Client: The target is a nonstructural protein, or possibly one domain of it: MIYNVYAIDDLKTTYLSPALAPSHAAAIRDFKLAYAQPGTPLHECPEDFRLVLLGTYDNSNGKLSACELEVIFDGKNLNAGEDAR

The starting nanobody is: QVQLVESGGGLVQAGGSLRLSCAASGRTSSIDAMGWFRQAPGKEREFVAAIRWSGGTTYYADSVKGRFTISRDNAKNTVYLQMNSLKPEDTAVYYCAASRVIGFFNPSEEMYQYWGQGTQVTVSS

The two are predicted to dock like this:
Amino acid sequence: MIYNVYAIDDLKTTYLSPALAPSHAAAIRDFKLAYAQPGTPLHECPEDFRLVLLGTYDNSNGKLSACELEVIFDGKNLNAGEDAR
Amino acid sequence: QVQLVESGGGLVQAGGSLRLSCAASGRTSSIDAMGWFRQAPGKEREFVAAIRWSGGTTYYADSVKGRFTISRDNAKNTVYLQMNSLKPEDTAVYYCAASRVIGFFNPSEEMYQYWGQGTQVTVSS
């Protein structure tokens, strides 16, 4: 299967560890779930974080392909959509 | 290859408890996470809970938080779902699943490559 590769970019430090998701919609949901974790920098200061697409990974052959970096969801918008989930 | 076998399903009264087990066999050293999904008749299959192999971090669907507990026995390659305070809306076929890929929290079905046959849980009032 081909997965998208994402990282959360902390604007005050560095990109966090990359993770896979099957779509942008799945990655955005996972980003929002991470935001829901109290006591984390993302929860306390969501405006410092962005969900960024890095490329693709095909787990059938191990092929990793980079893309031009693209912000998929800006952390400043997590508060605005909180009740809508 | 990995094979998953669920057990522990059955009929239980509302407010009761049930413990599901999922035994993994085969090439289990490549598993990164295991979890549970459920499907009620006429509904889409939904995420219930997952546990990471490394560190034992757990994730729960909002509908089961505080009632269900996922755990694992590393020596037996077995994952458990302790289900307390059961409600009629918990009635479903429960599927065990295993993932070989690293995601954020692994609630998406697409993150799981191996699936059990399912075990029926029925909660009556």
């Amino acid at each position: 299967m081909i997965y998208n590769v994402y990282a959360i970019d902390d604007l005050k430090t560095t990109y966090l560890s990359p993770a896979l998701a099957p779509s942008h919609a799945a990655a955005i949901r996972d980003f929002k779930l991470a935001y829901a974790q109290p006591g984390t920098p993302l929860h306390e200061c969501p405006e410092d974080f962005r969900l960024v697409l890095l490329g693709t990974y095909d787990n059938s052959n191990g092929k990793l392909s980079a893309c031009e970096l693209e912000v998929i969801f800006d952390g400043k918008n997590l508060n605005a959509g909180e009740d809508a989930r | 290859q990995v094979q998953l076998v669920e057990s522990g399903g059955g009929l239980v009264q509302a407010g009761g408890s049930l413990r599901l087990s999922c035994a993994a066999s085969g090439r289990t050293s490549s598993i990164d996470a295991m979890g549970w999904f459920r499907q009620a008749p006429g509904k889409e299959r939904e995420f219930v809970a997952a546990i990471r192999w490394s560190g034992g971090t757990t994730y729960y669907a909002d509908s089961v938080k505080g009632r269900f507990t996922i755990s694992r026995d590393n020596a037996k390659n077995t994952v458990y779902l302790q289900m307390n305070s059961l409600k009629p809306e918990d009635t479903a076929v429960y599927y065990c699943a295993a993932s070989r890929v690293i995601g954020f929290f692994n609630p998406s079905e697409e993150m799981y490559q191996y699936w059990g046959q399912g075990t029926q849980v029925t909660v009556s009032s």

Consultant: Every structure and outcome here is a computed prediction, and none has been confirmed by experiment.

Client: Does F104W, numbering straight along the chain, make the nanobody bind the target better?

Consultant: No, predicted binding stays about the same. The swap enlarges an aromatic side chain in the binder's CDR3 loop, but neither version settles convincingly on the target, so there are no reliable contacts to compare. The starting sequence remains the working design.

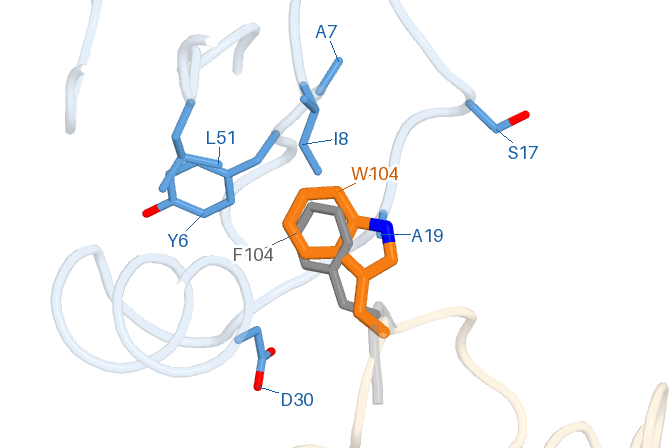
F104W is shown near the target's Tyr6, Ile8 and Leu51, with the old side chain gray, the new one orange and target residues blue. Only one of the repeated predictions is pictured each time, with dashes for its possible hydrogen bonds; the text counts only contacts that most of the models share.

Client: Would E110D be a gain or a loss?

Consultant: A predicted loss, so it is dropped. Aspartate keeps this CDR3 residue's negative charge on a shorter side chain. The binder's placement is uncertain before and after, leaving the cause unclear.

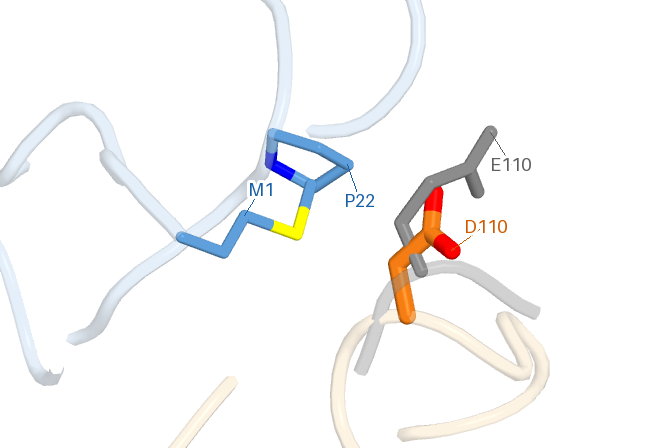
E110D is shown with the target's Met1 and Pro22.

Client: Tell me whether I102W with Q113N raises, lowers or preserves binding.

Consultant: The pair lowers predicted binding. Both swaps are in CDR3, one adding a bulky ring and the other shortening an amide side chain. With no dependable binding position, I can't blame either. The working design is unchanged.

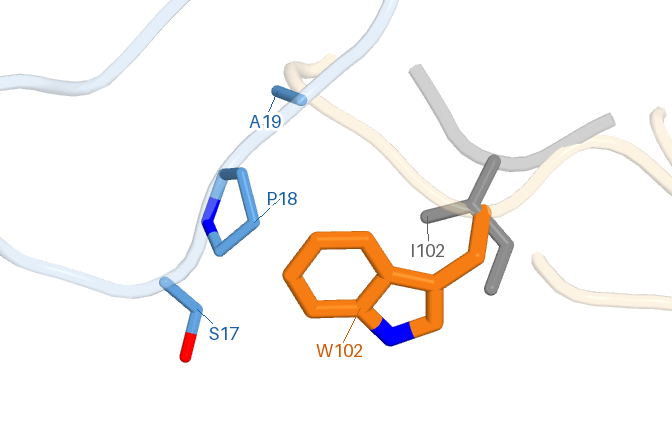
I102W is shown beside the target's Ser17, Pro18 and Ala19.

Client: Does S108G with E110L improve binding?

Consultant: No, this mutant is predicted to bind worse and is set aside. CDR3 loses a hydroxyl and a negative charge, gaining flexibility and a greasy side chain. The binder still has no clear seat on the target, so contacts offer no explanation.

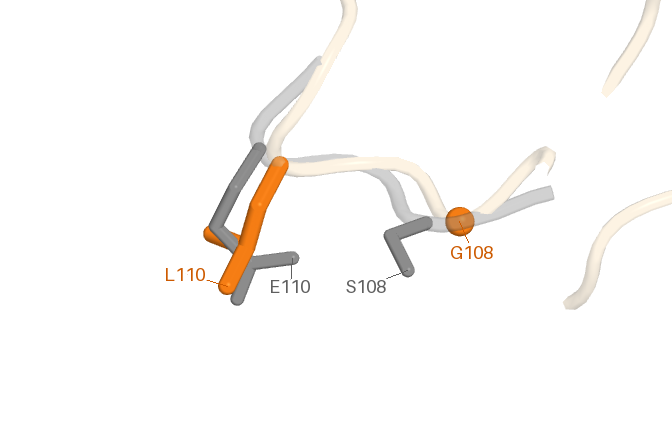
E110L and S108G are shown with the old binder laid onto the new pose and no target residue near enough to draw.

Client: Would E110F with Q113L be a gain or a loss?

Consultant: A loss, by the prediction. Two polar CDR3 residues turn hydrophobic, which can pay when they have a surface to bury against, but no trustworthy interface emerges. We keep the starting sequence.

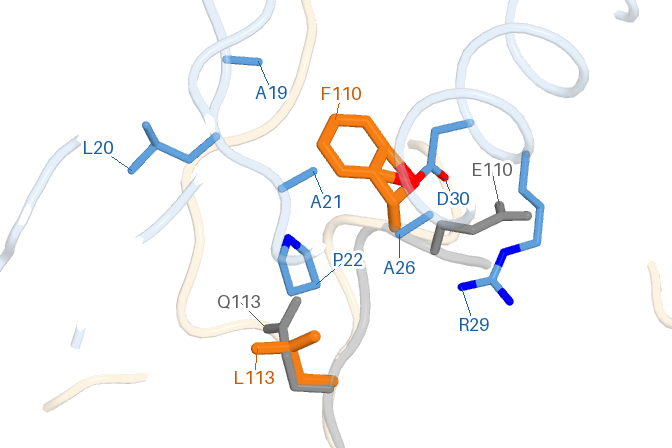
E110F and Q113L are shown with the old binder laid onto the new pose, alongside target residues including Leu20, Pro22 and Arg29.

Client: What does F104W together with S108D do to binding?

Consultant: It raises predicted binding, and this mutant becomes the working design. The previously unsettled binder now takes a definite position. Its Trp104 nestles against the target's strand residues Tyr6, Ala7, Ile8, Ala19 and Leu51, plus Asp30 on a helix. That largely hydrophobic surface suits a broad ring. The binder's Asp108 rests against the target's Pro22 and forms a salt bridge with Arg29, although it also lies near the like charge of Asp30.

Since F104W alone changed little, S108D makes the difference when tryptophan is present. Perhaps the salt bridge holds the loop where the ring can fit. Whether S108D would suffice alone is unknown.

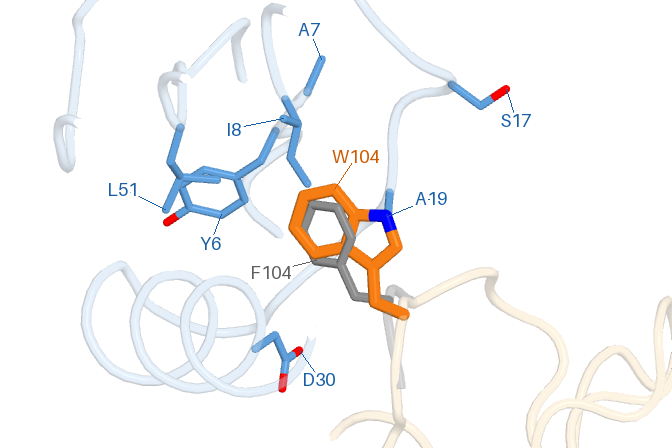
F104W is shown among the target's Tyr6, Ala7, Ile8, Ala19, Asp30 and Leu51.

Client: Does G103S make it bind better?

Consultant: No, predicted binding is far worse, and glycine stays. The binder's Gly103, in CDR3, just grazes the target's Ala19 and Leu20, and with serine the whole placement becomes uncertain. The loop may need a backbone shape that favors glycine, or may lack room for a side chain here.

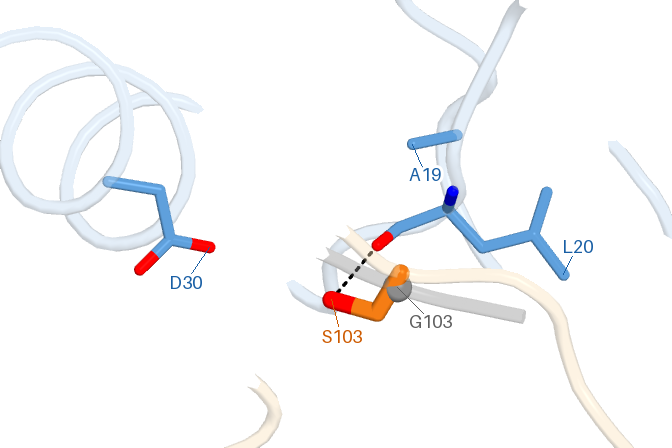
G103S is shown with the target's Ala19, Leu20 and Asp30.

Client: Is E110H a gain or a loss?

Consultant: A large predicted loss. In the working design, Glu110 lies against the target's Met1 and Pro22 and makes a backbone hydrogen bond to Tyr3. With histidine, no reliable interface remains. Glutamate has no salt bridge here, and the shorter aspartate also fared worse earlier, so its length and shape may matter more than charge alone. Glu110 stays.

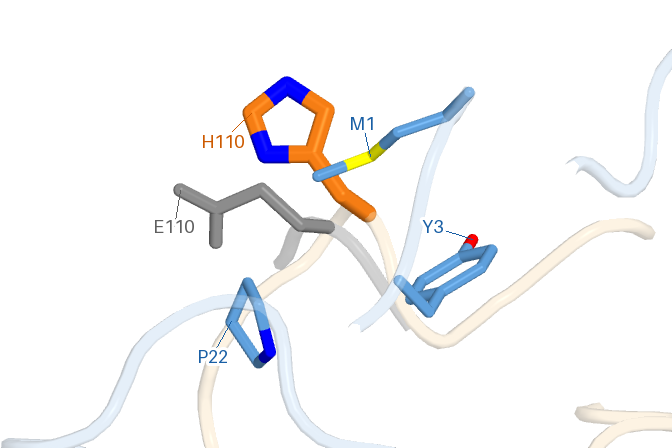
E110H is shown near the target's Met1, Tyr3 and Pro22.

Client: Does I102L with E110G raise, lower or preserve binding?

Consultant: It sharply lowers predicted binding, so neither swap is kept. The binder's Ile102 shares a backbone-to-backbone hydrogen bond with Leu20 on a target strand, which leucine could in principle make too. Glycine removes the side chain beside the target's Met1 and Pro22. The mutant loses its defined position, but the two effects can't be separated.

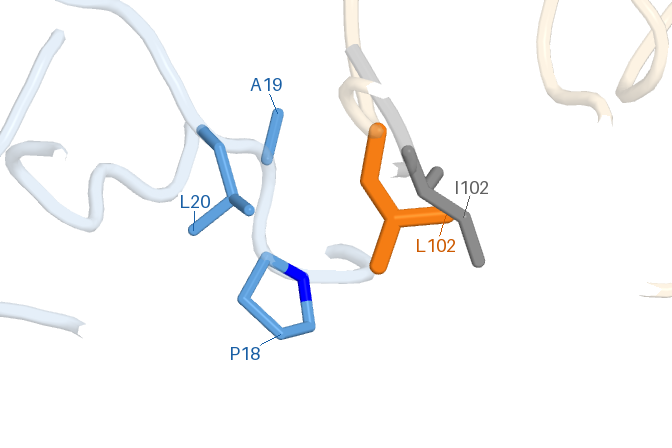
I102L is shown beside the target's Pro18, Ala19 and Leu20.

Client: Does D108N help binding?

Consultant: No, it is predicted to bind far worse. Asparagine is nearly the same size as the binder's Asp108 but neutral, so it cannot form the salt bridge with the target's Arg29, and the placement becomes unreliable. I infer that this attraction outweighs any repulsion from the target's Asp30. That also fits the earlier gain over serine, and we keep aspartate.

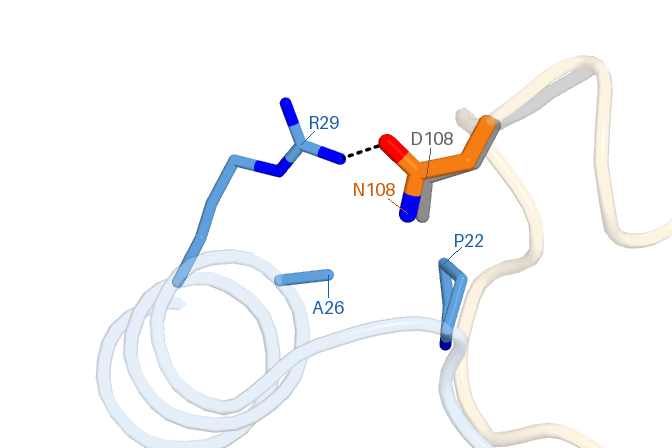
D108N is shown with the target's Pro22, Ala26 and Arg29.

Client: Would M111F be a gain or a loss?

Consultant: A heavy loss in the prediction. The binder's Met111, in CDR3, leans on the target's Tyr3 and Leu20, while the phenylalanine mutant finds no convincing fit. Both residues are hydrophobic, so a flexible chain probably suits this space better than a rigid ring. Methionine stays.

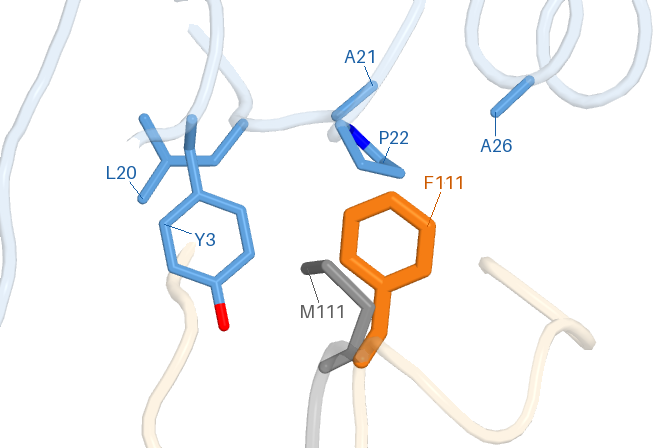
M111F is shown near the target's Tyr3, Leu20, Ala21 and Pro22.

Client: Tell me which way Y59L with Q113S moves binding, if at all.

Consultant: It lowers predicted binding greatly, and the pair is dropped. The binder's Tyr59, in CDR2, touches Leu33 on the target's helix, and its Gln113 hydrogen-bonds to the target's Tyr3. Both replacements are shorter and may fall short of those partners. The mutant's position is uncertain, and either swap could be responsible.

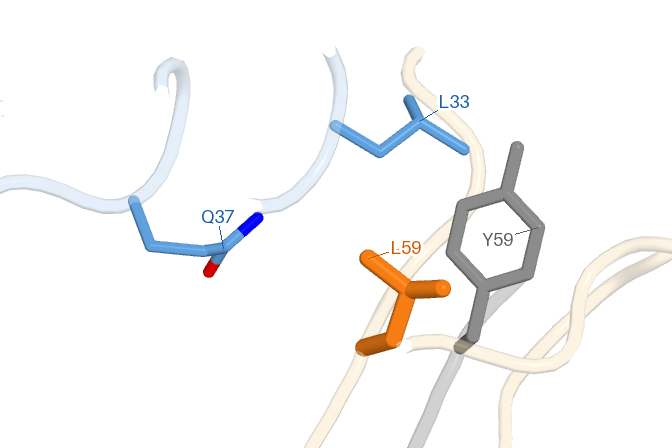
Y59L is shown with the target's Leu33 and Gln37.

Client: Does V101Y with F105L give better binding?

Consultant: No, predicted binding falls steeply. In CDR3, Val101 fits against the target's Tyr3 and Leu20, while Phe105 covers the helix at Asp30, Leu33 and Ala34. Tyrosine might crowd the first site, and leucine might cover the second less well. With no clear arrangement left, I can't say which matters. The working design stands.

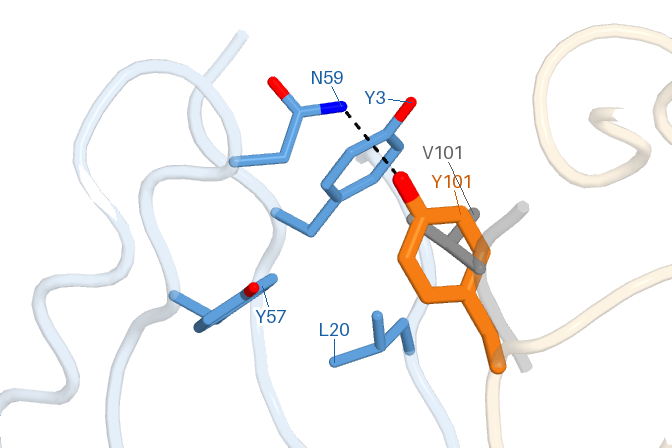
V101Y is shown with the target's Tyr3, Leu20, Tyr57 and Asn59.

Client: Is F105P a gain or a loss?

Consultant: A large predicted loss, so it is discarded. Proline removes the binder's aromatic ring from the target's Asp30, Leu33 and Ala34 and constrains the loop's backbone. Either change could explain why the binder no longer sits reliably on the target.

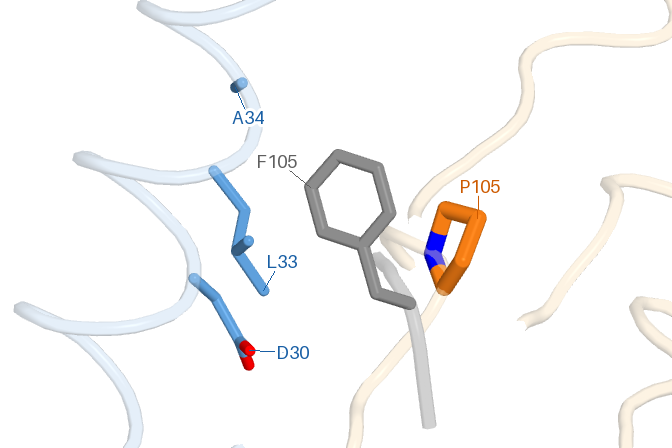
F105P is shown beside the target's Asp30, Leu33 and Ala34.

Client: Does I102R with F105Y raise, lower or preserve binding?

Consultant: It raises predicted binding, and both swaps enter the working design. The binder's Arg102 keeps the backbone hydrogen bond with the target's Leu20, so isoleucine is not required for it. Tyr105 retains the ring contact with the target's Asp30 and Leu33 and adds a hydrogen bond to the backbone of Ala34. That new bond is a plausible source of the gain, but neither swap appears alone, so the credit belongs to the pair.

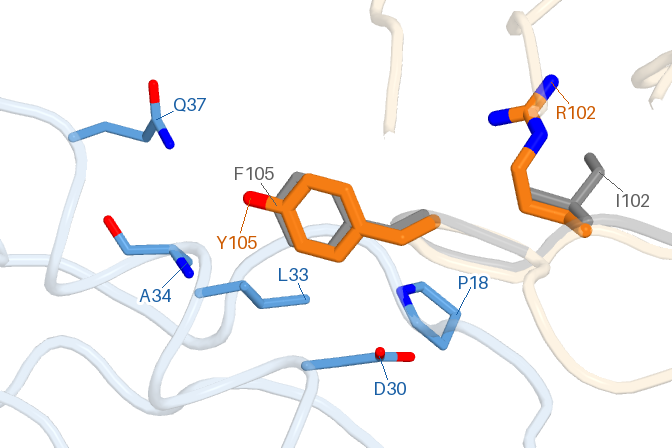
F105Y and I102R are shown with target residues including Pro18, Asp30, Leu33 and Ala34.

Client: Does Y59W with E110W make it bind better?

Consultant: No, it is predicted to bind far worse, and we keep neither. Large indole rings replace the binder's Tyr59, against the target's Leu33, and Glu110, against Met1 and Pro22. The placement becomes doubtful, possibly through crowding. This fits the other losses on replacing Glu110, though Y59W may contribute too.

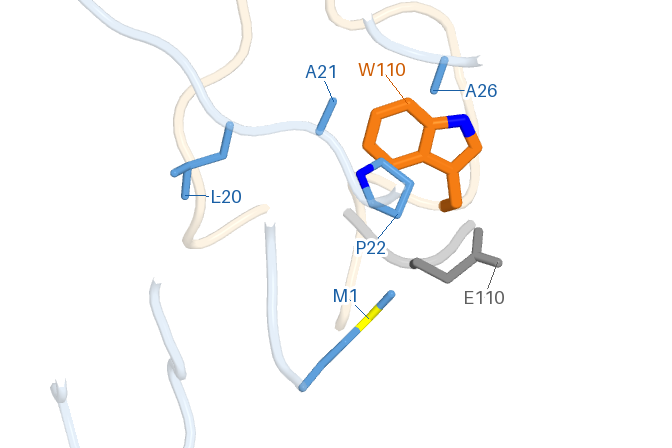
E110W is shown near the target's Met1, Leu20 and Pro22.

Client: Would P107L be a gain or a loss?

Consultant: A predicted gain, and it joins the working design. This CDR3 position touches the target's Arg29 as either proline or leucine, so the contacts don't explain the improvement. Leucine may lie better along the hydrocarbon part of the arginine, or losing proline may let the loop relax.

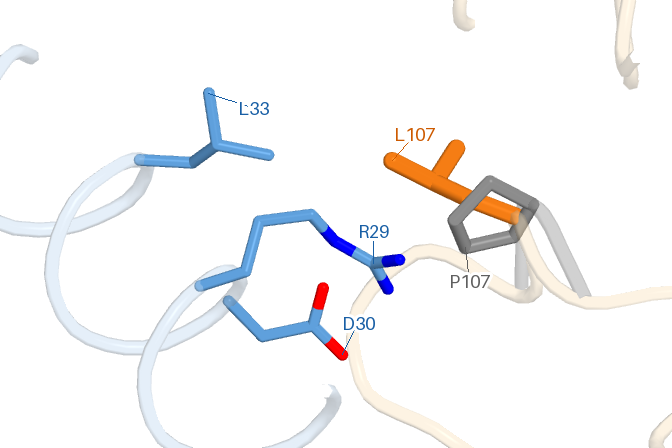
P107L is shown with the target's Arg29, Asp30 and Leu33.

Client: Which design comes out best overall?

Consultant: The one carrying I102R, F104W, F105Y, P107L and S108D. It has a well-defined modelled interface and is predicted to bind far better than the start: QVQLVESGGGLVQAGGSLRLSCAASGRTSSIDAMGWFRQAPGKEREFVAAIRWSGGTTYYADSVKGRFTISRDNAKNTVYLQMNSLKPEDTAVYYCAASRVRGWYNLDEEMYQYWGQGTQVTVSS

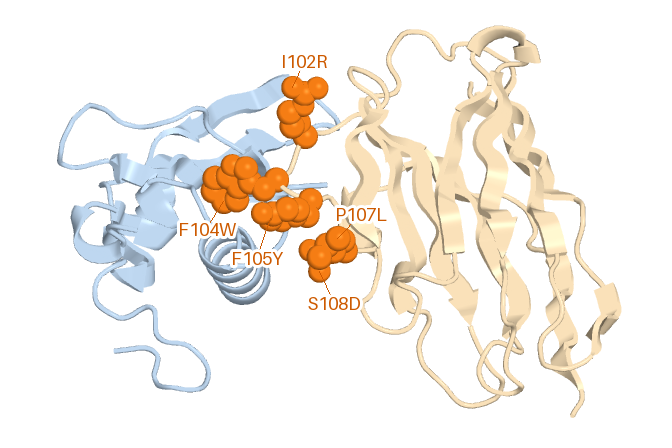
The whole final complex is shown with the target pale blue, the binder pale orange and the side chains that differ from the start as orange spheres.

Client: So what does this target want from a binder?

Consultant: The predictions favor a CDR3 loop that spans the target's strands and helix. They favor Trp104 in the hydrophobic patch around the target's Tyr6, Ile8 and Leu51, together with a negative charge at 108 facing Arg29. Along the helix, they favor leucine at 107 and an aromatic ring at 105, best as tyrosine reaching the target's Ala34 backbone, in company with Arg102. Position 102 grips the target's Leu20 through its backbone.

Around the target's Met1, Tyr3, Leu20 and Pro22, they favor keeping the binder's hydrophobic Val101, flexible Met111 and long, polar Glu110 and Gln113, though the evidence for 101 and 113 comes only from paired swaps. They disfavor a neutral residue at 108, serine in place of Gly103, proline at 105, a phenyl ring at 111 and every replacement tried for Glu110.